Student: The target is an N-acetyltransferase domain-containing protein from Alphaproteobacteria.

Target sequence: MDIATRRMTADDLNALKGIDAAPTLNSTADRTADRIEGLASFLGQKAGAGLVAYALATDAMPELLLGYIIGFSVNQDAEIIDLVVRSDYRRQGIGRQLIKGFCDAFGDHVTYLEVARKNRPAYQLYLNMGFVEYGNRKAYYQTANGRDDAILMRKYGSISPDIKLKS

Starting minibinder: MAAELLEEFREAARDLIRKHAPEVREDFEDQFEAFRRRLPGGAFGIPAKALGQFLRRALRGHEEDAERLLDELDEVERAAREELERR

In silico complex, binder last:
């Protein structure tokens, strides 16, 4: 299956309604319909940006949206706000492609994110992509079964303090 | 209740932005408005996270102030969810 990424637009939102959202950076309080409305609001913002991952169309099948990543860029730093991959297409490198595409397009200096400590698959994915912990917020996420910390992570982009020493 | 907390948060955030990061004032207002518009309907999870992380980036070097604002934002979110659950 050939998988590609492209810029998210408002035209993608209807197709995204069908995507099952776990695991995700989203709050468990957001329902699927509420999540799509939140995406629409986010894309309407000047600083907001997103990518979708999709399976290339073939003669037999149309293009299929497989996941998305959204965030914002300010002063050339980037923040990942949400990352979702269809549950039936996980472990095929789609999350990795979305993160790489976002960092390449928007994270010239530093890319930041936060992830629930108990969301081990997402945490491990970010570690494997070169993100490192730099802090936490204790008991930030409330769940039905207790509290969960937010782990703050960052990854340096191609423009870093170390690179400037080689001019 | 959520409305009062929201106003307190907005004023605190505006004061800190004016003091420490005036160059992003308009961006803050855009992020705040996106969150505020979704608060009554319940579709504010993404806007809230975006607003919180925006404030964390804007107030780099002033982390204690940023964390206090994020605590206030968390209180607004909790109050709004409780109001929706009572409907």
């Amino acid at each position: 299956m050939d998988i590609a990424t492209r810029r998210m637009t408002a035209d993608d939102l209807n197709a995204l309604k069908g995507i099952d959202a776990a695991p995700t950076l989203n709050s468990t309080a957001d329902r699927t319909a509420d999540r799509i409305e939140g995406l629409a609001s986010f894309l309407g913002q000047k600083a907001g940006a997103g990518l979708v991952a999709y399976a290339l169309a073939t003669d037999a099948m149309p293009e299929l949206l497989l996941g998305y990543i959204i965030g914002f860029s300010v002063n050339q730093d980037a923040e990942i706000i949400d990352l979702v991959v269809r549950s039936d297409y996980r472990r095929q490198g789609i999350g990795r492609q979305l993160i790489k595409g976002f960092c390449d397009a928007f994270g010239d200096h530093v890319t930041y994110l936060e992830v629930a400590r108990k969301n081990r698959p997402a945490y491990q994915l970010y570690l494997n992509m070169g993100f490192v912990e730099y802090g936490n917020r204790k008991a930030y996420y409330q769940t039905a079964n207790g509290r969960d910390d937010a782990i703050l992570m960052r990854k340096y982009g191609s423009i870093s303090p170390d690179i400037k020493l080689k001019s | 209740m959520a409305a009062e907390l929201l106003e307190e948060f907005r004023e605190a955030a505006r004061d800190l932005i004016r003091k420490h990061a005036p160059e992003v004032r308009e961006d803050f207002e855009d992020q705040f408005e996106a969150f505020r518009r979704r608060l009554p309907g319940g579709a504010f999870g993404i806007p809230a996270k975006a607003l919180g992380q925006f404030l964390r980036r804007a107030l780099r070097g002033h982390e204690e102030d940023a964390e206090r604002l994020l605590d206030e934002l968390d209180e607004v979110e909790r109050a709004a969810r409780e109001e929706l659950e009572r409907r």

Tutor: All structures and outcomes here are computed predictions, with no experimental check behind them.

Student: Does R37K/D71L hurt the binder's binding?

Tutor: No, predicted binding is essentially unchanged. Binder position 37, in helix 2, has no steady target contact with either side chain. In helix 4, D71L removes a salt bridge to target R137, and binder E67 loses its bridge to the same arginine, while binder R56 now packs against it. Those bridges seem dispensable. The starting design remains our template, the best so far.

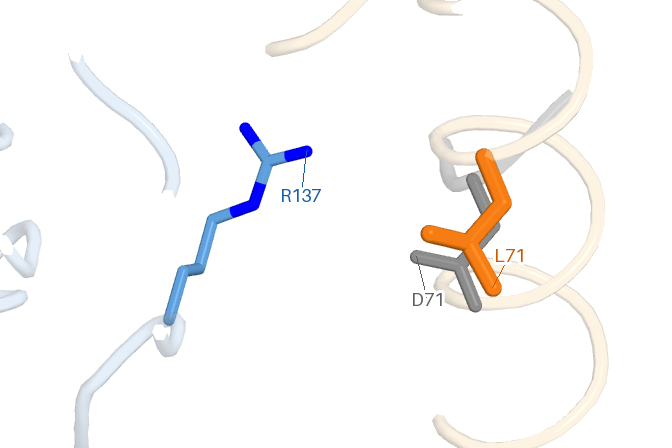
D71L beside target R137, with the old side chain in gray, the new one in orange and target residues in blue. Dashes in these pictures mark polar contacts in a single prediction; some don't hold up in repeat predictions, and the text doesn't count them.

Student: What's R38K likely to do to binding?

Tutor: Likely nothing, going by the prediction. Binder R38, in helix 2, forms a salt bridge with target E37. Lysine keeps the positive charge and the bridge, and adds packing against target E37 and S41 without evident gain. The template stays.

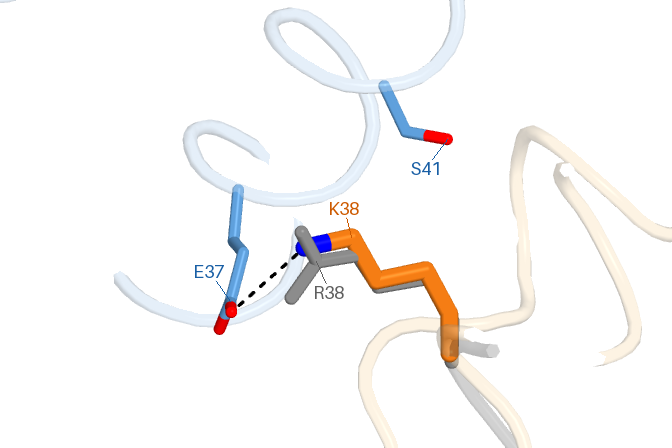
R38K with target E37 and S41.

Student: Is Q31E/A34V worth synthesizing if my goal is higher predicted affinity?

Tutor: No, it is predicted to bind worse. Both swaps are in helix 2. Binder Q31 hydrogen-bonds to target Q45, whereas glutamate only grazes it. Valine at 34 presses against target S41 and Q45, which alanine hardly reached. The new charge or the branched bulk may be unwelcome, but this pair cannot tell us which. Neither swap is kept.

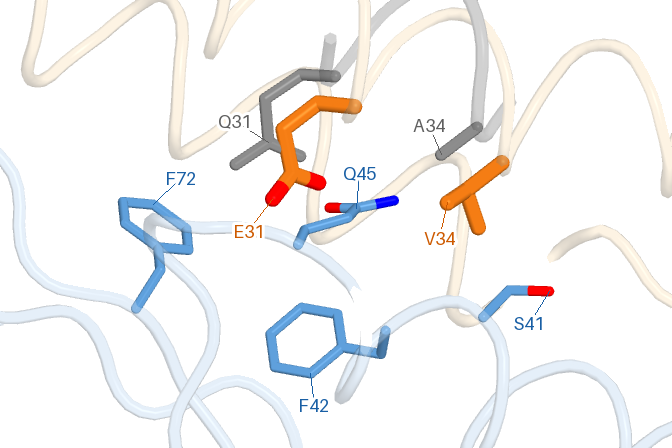
A34V and Q31E with target S41, F42, Q45 and F72.

Student: Does F54E/R57L represent an improvement in binding?

Tutor: No, a large predicted regression, and the model cannot place the binder with confidence. In the template's helix 3, F54 rests on target F72, while R57 lies against target F72 and Y112, forms a salt bridge with E79 and hydrogen-bonds to Y134. Glutamate would bring charge to an aromatic surface, and leucine cannot make arginine's polar bonds. Either could matter, and both are dropped.

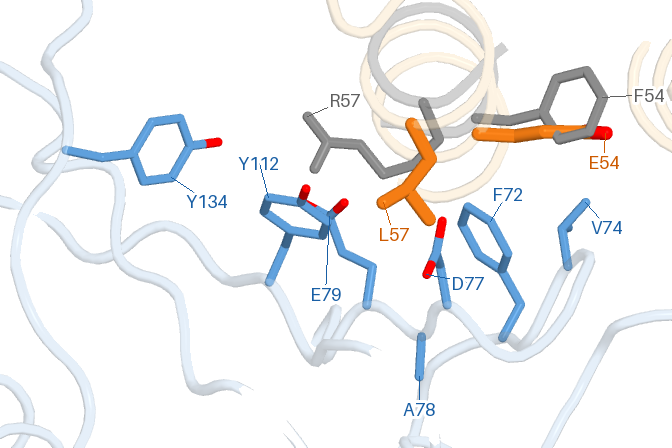
R57L and F54E with target residues including F72, E79, Y112 and Y134.

Student: Rank R38E/R57E against the template: which is predicted to bind more strongly?

Tutor: The template, by a wide predicted margin. The variant has no reliable docked position. Binder R38 and R57 pair with target E37 and E79, respectively, so reversing both charges plausibly turns attraction into repulsion. We cannot divide the damage between them.

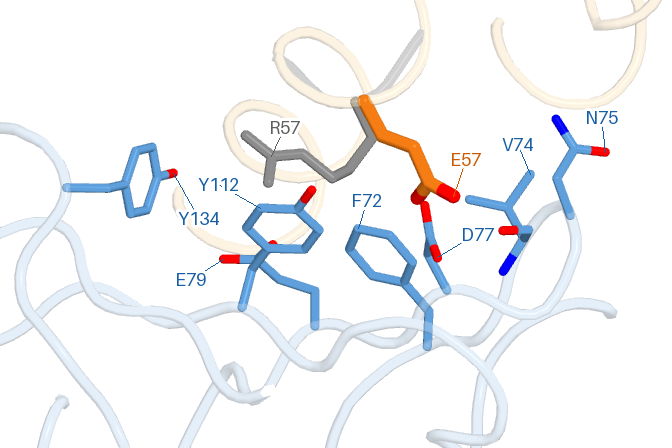
R57E laid onto the earlier design's pose, with target residues including D77, E79, Y112 and Y134.

Student: Is it true that P47N would leave binding unaffected?

Tutor: No, binding is predicted to rise. Binder P47, early in helix 3, only brushes target G38. Asparagine hydrogen-bonds to that glycine's backbone, something proline has no donor for. Binder R38 also gains a salt bridge and a backbone hydrogen bond with target D34, though binder A43 and I46 lose some packing. The new bond at 47 is a plausible source of the gain, and P47N joins the template.

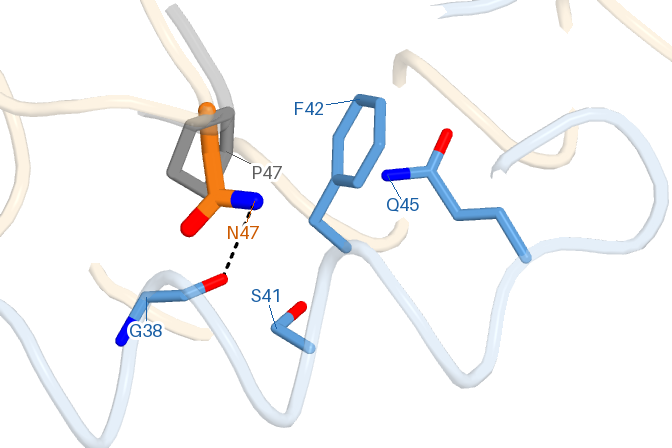
P47N with target G38, S41, F42 and Q45.

Student: Does A34S/A58S hurt binding?

Tutor: Yes, the prediction is weaker binding. Binder position 34 trades packing on target Q45 for a hydrogen bond to target S41. Position 58, in helix 3, loses its faint touch on target V74 and N75, and binder R38 lets go of target D34. Serine favors helices less than alanine does, which may contribute. The template keeps both alanines.

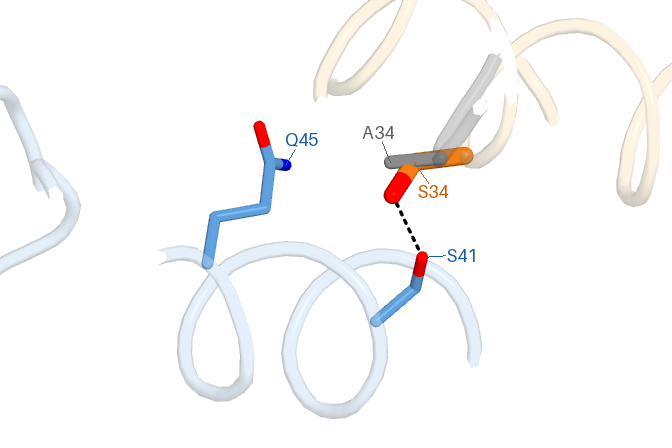
A34S with target S41 and Q45.

Student: What's R38V/Q53N likely to do to binding?

Tutor: It is expected to enhance it. Valine at 38 gives up the salt bridges to target D34 and E37 and simply packs against E37. In helix 3, binder Q53 hydrogen-bonds to target E79; the shorter asparagine bonds to both E79 and E114, though it packs less widely. Binder A34 and R37 gain hydrogen bonds with target S41, and binder V24 meets target V74. Helix 2 may be settling better, but neither swap can take the credit alone. Both enter the template.

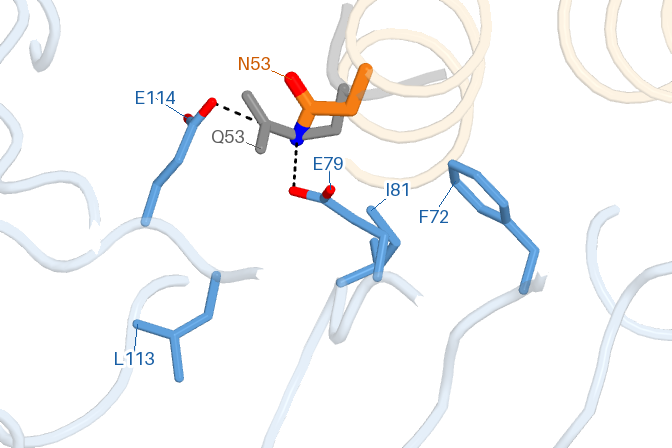
Q53N with target residues including E79, I81 and E114.

Student: Is A50F worth synthesizing, judging by its predicted binding?

Tutor: No, it is predicted to bind far worse. Binder A50, in helix 3, nestles against target F42, F72 and I81. Phenylalanine still touches F42 and F72, but leaves I81 and reaches target Q45, A47 and G48. Binder Q31 and R37 lose their hydrogen bonds to target Q45 and S41. I infer that the ring is too large for this hydrophobic spot and disturbs its neighbors. Alanine stays.

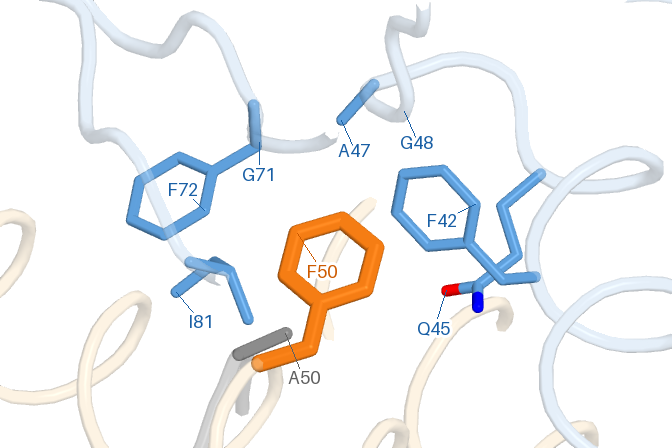
A50F with target residues including F42, Q45, F72 and I81.

Student: Does N47F/R57A improve on the template?

Tutor: No, it is a steep predicted regression, and the binder shifts on the target. Phenylalanine at 47 lies against target G38 and F42 but cannot make asparagine's hydrogen bond. Alanine at 57 holds no steady contact, losing target V74, D77, E79, Y112 and Y134. Helix 3 thus gives up polar bonds near both ends, which may explain the shift. We keep neither swap.

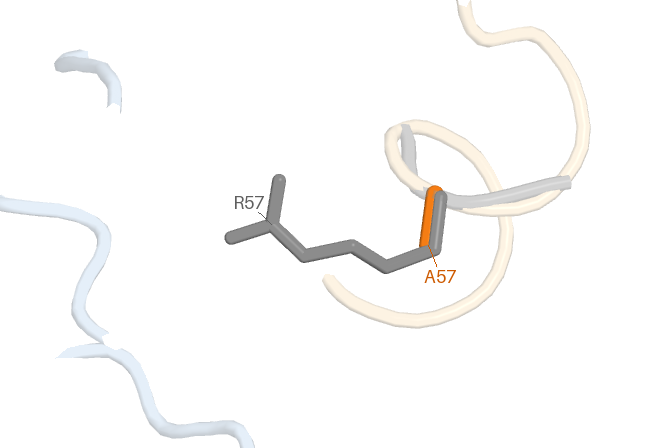
R57A, with the old binder laid onto the new pose and no target residue close enough to be drawn.

Student: Which is expected to bind more strongly, G41T or the template?

Tutor: Neither; they look equivalent in the prediction. Binder G41, in helix 2, has no steady target contact. Threonine packs against target E37 and hydrogen-bonds to it, and the contacts do not explain why that brings no benefit. The template is unchanged.

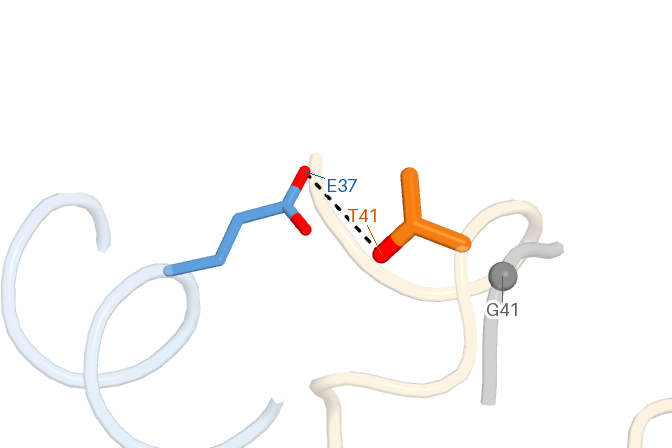
G41T with target E37.

Student: Would K49V/F54V leave binding unaffected?

Tutor: No, predicted binding drops sharply, and no trustworthy arrangement emerges. Binder K49, in helix 3, packs along target I81 and hydrogen-bonds to its backbone, while binder F54 covers target F72 and V74. Valine lacks both lysine's amine and phenylalanine's broad face, and its branching suits helices poorly. Any of these could contribute, and the pair is discarded.

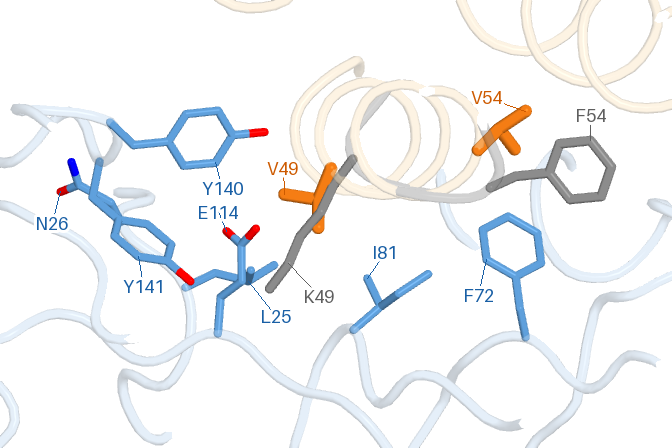
K49V and F54V with target residues including L25, F72, I81 and E114.

Student: Does D30K/A34E hurt binding?

Tutor: Yes, severely, in the prediction. Binder D30, in helix 2, skims target Q45 and K46; lysine there has no steady contact and might be repelled by K46. Glutamate at 34 loses the backbone hydrogen bond to target S41. Binder R37 and N47 lose hydrogen bonds too, and binder I46 moves from target F42 toward I81 and D82. Valine, serine and glutamate at 34 all appear in poorer variants, suggesting alanine fits best, though each comes with another swap. The template stands.

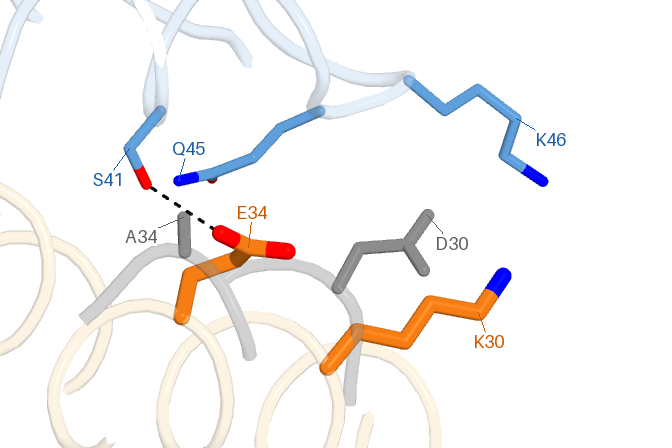
A34E and D30K with target S41, Q45 and K46.

Student: What's R57Y likely to do to binding?

Tutor: Very little is expected to change. Tyrosine keeps arginine's packing on target V74, D77 and Y112, and replaces the bonds to target E79 and Y134 with a hydrogen bond to D77. So positive charge seems optional here. A large side chain that both packs and donates a hydrogen bond may be enough, which fits the poor variants carrying leucine, glutamate or alanine. The template retains R57.

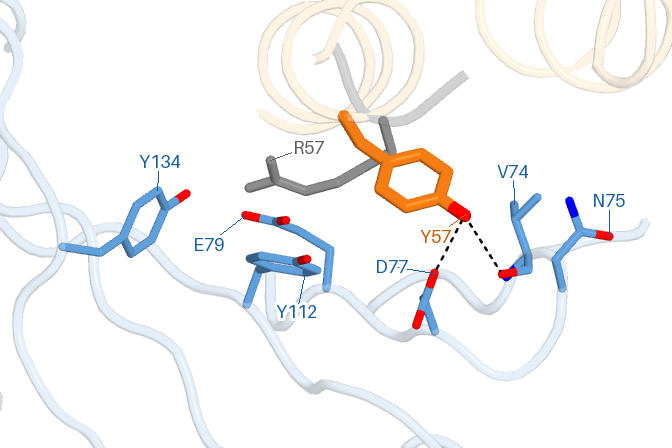
R57Y with target residues including V74, D77, E79 and Y112.

Student: Is A3M/Q31A worth synthesizing if I want higher predicted affinity?

Tutor: Yes, likely worth it, as predicted binding improves. Binder position 3, in helix 1, has no steady target contact before or after. Alanine at 31 gives up the hydrogen bond and packing with target Q45, but binder A34 now packs on Q45, and binder K49 gains a hydrogen bond to target Y141. A small, helix-friendly residue may let helix 2 sit more comfortably, though methionine could help indirectly. It also suggests that losing this hydrogen bond is not by itself the trouble with Q31E/A34V. Both swaps join the template.

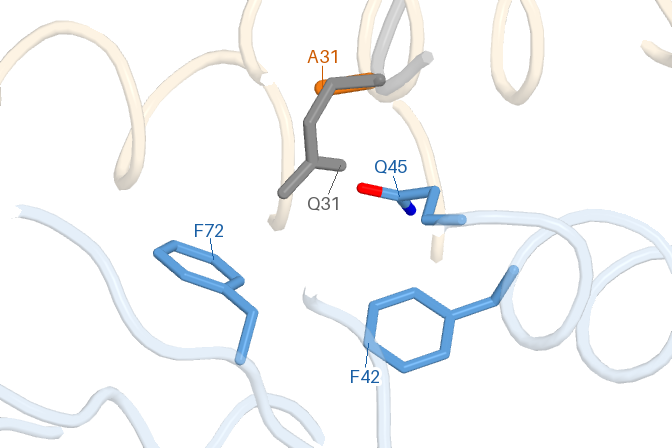
Q31A with target F42, Q45 and F72.

Student: Does V24Y represent an improvement?

Tutor: No, predicted binding is neither better nor worse. Binder V24, in a loop, packs against target V74. Tyrosine does too and adds a hydrogen bond to target N75. However, binder F54 and R57 lose contact with V74, and binder K49 loses its bond to target Y141, so gains and losses may cancel. Valine stays.

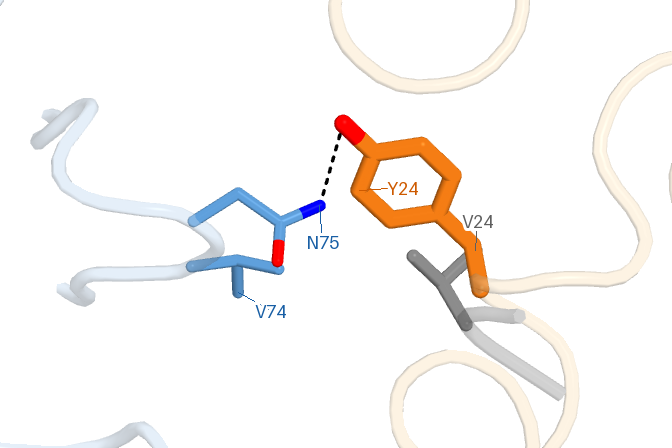
V24Y with target V74 and N75.

Student: Which design comes out best overall?

Tutor: The one carrying A3M/Q31A/R38V/P47N/Q53N. It is predicted to bind far better than the start, and its interface is modelled with confidence.

Final sequence: MAMELLEEFREAARDLIRKHAPEVREDFEDAFEAFRRVLPGGAFGINAKALGNFLRRALRGHEEDAERLLDELDEVERAAREELERR

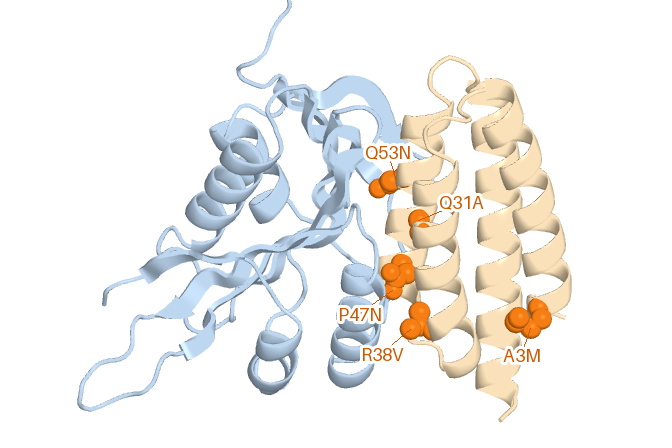
The whole final complex, with the target pale blue, the binder pale orange and side chains that differ from the start as orange spheres.

Student: What does this target want from a binder?

Tutor: The predictions favor an interface carried by helix 3. Its hydrophobic center has binder I46 on target L39 and F42, a small A50 against target F42, F72 and I81, and an aromatic F54 over target F72 and V74. Polar side chains surround it: binder N47 bonds to the backbone of target G38, the long K49 reaches target Y141 and the backbone of L25 and I81, and N53 bonds to target E79. Binder position 57 suits a large hydrogen-bond donor, arginine or tyrosine, near target D77, E79 and Y112.

Along helix 2, the better designs have alanine at 31 and 34, facing target Q45 and S41, and valine at 38 against target E37. Salt bridges from binder positions 38 and 71 appear optional, and extra hydrogen bonds from 24 or 41 bring no predicted gain.

The clearest thing to avoid is a bulky ring at binder position 50. The predictions also disfavor shrinking 49, 54 or 57, placing acidic side chains against the target's acidic or aromatic patches, and replacing A34, although those warnings rest on paired swaps.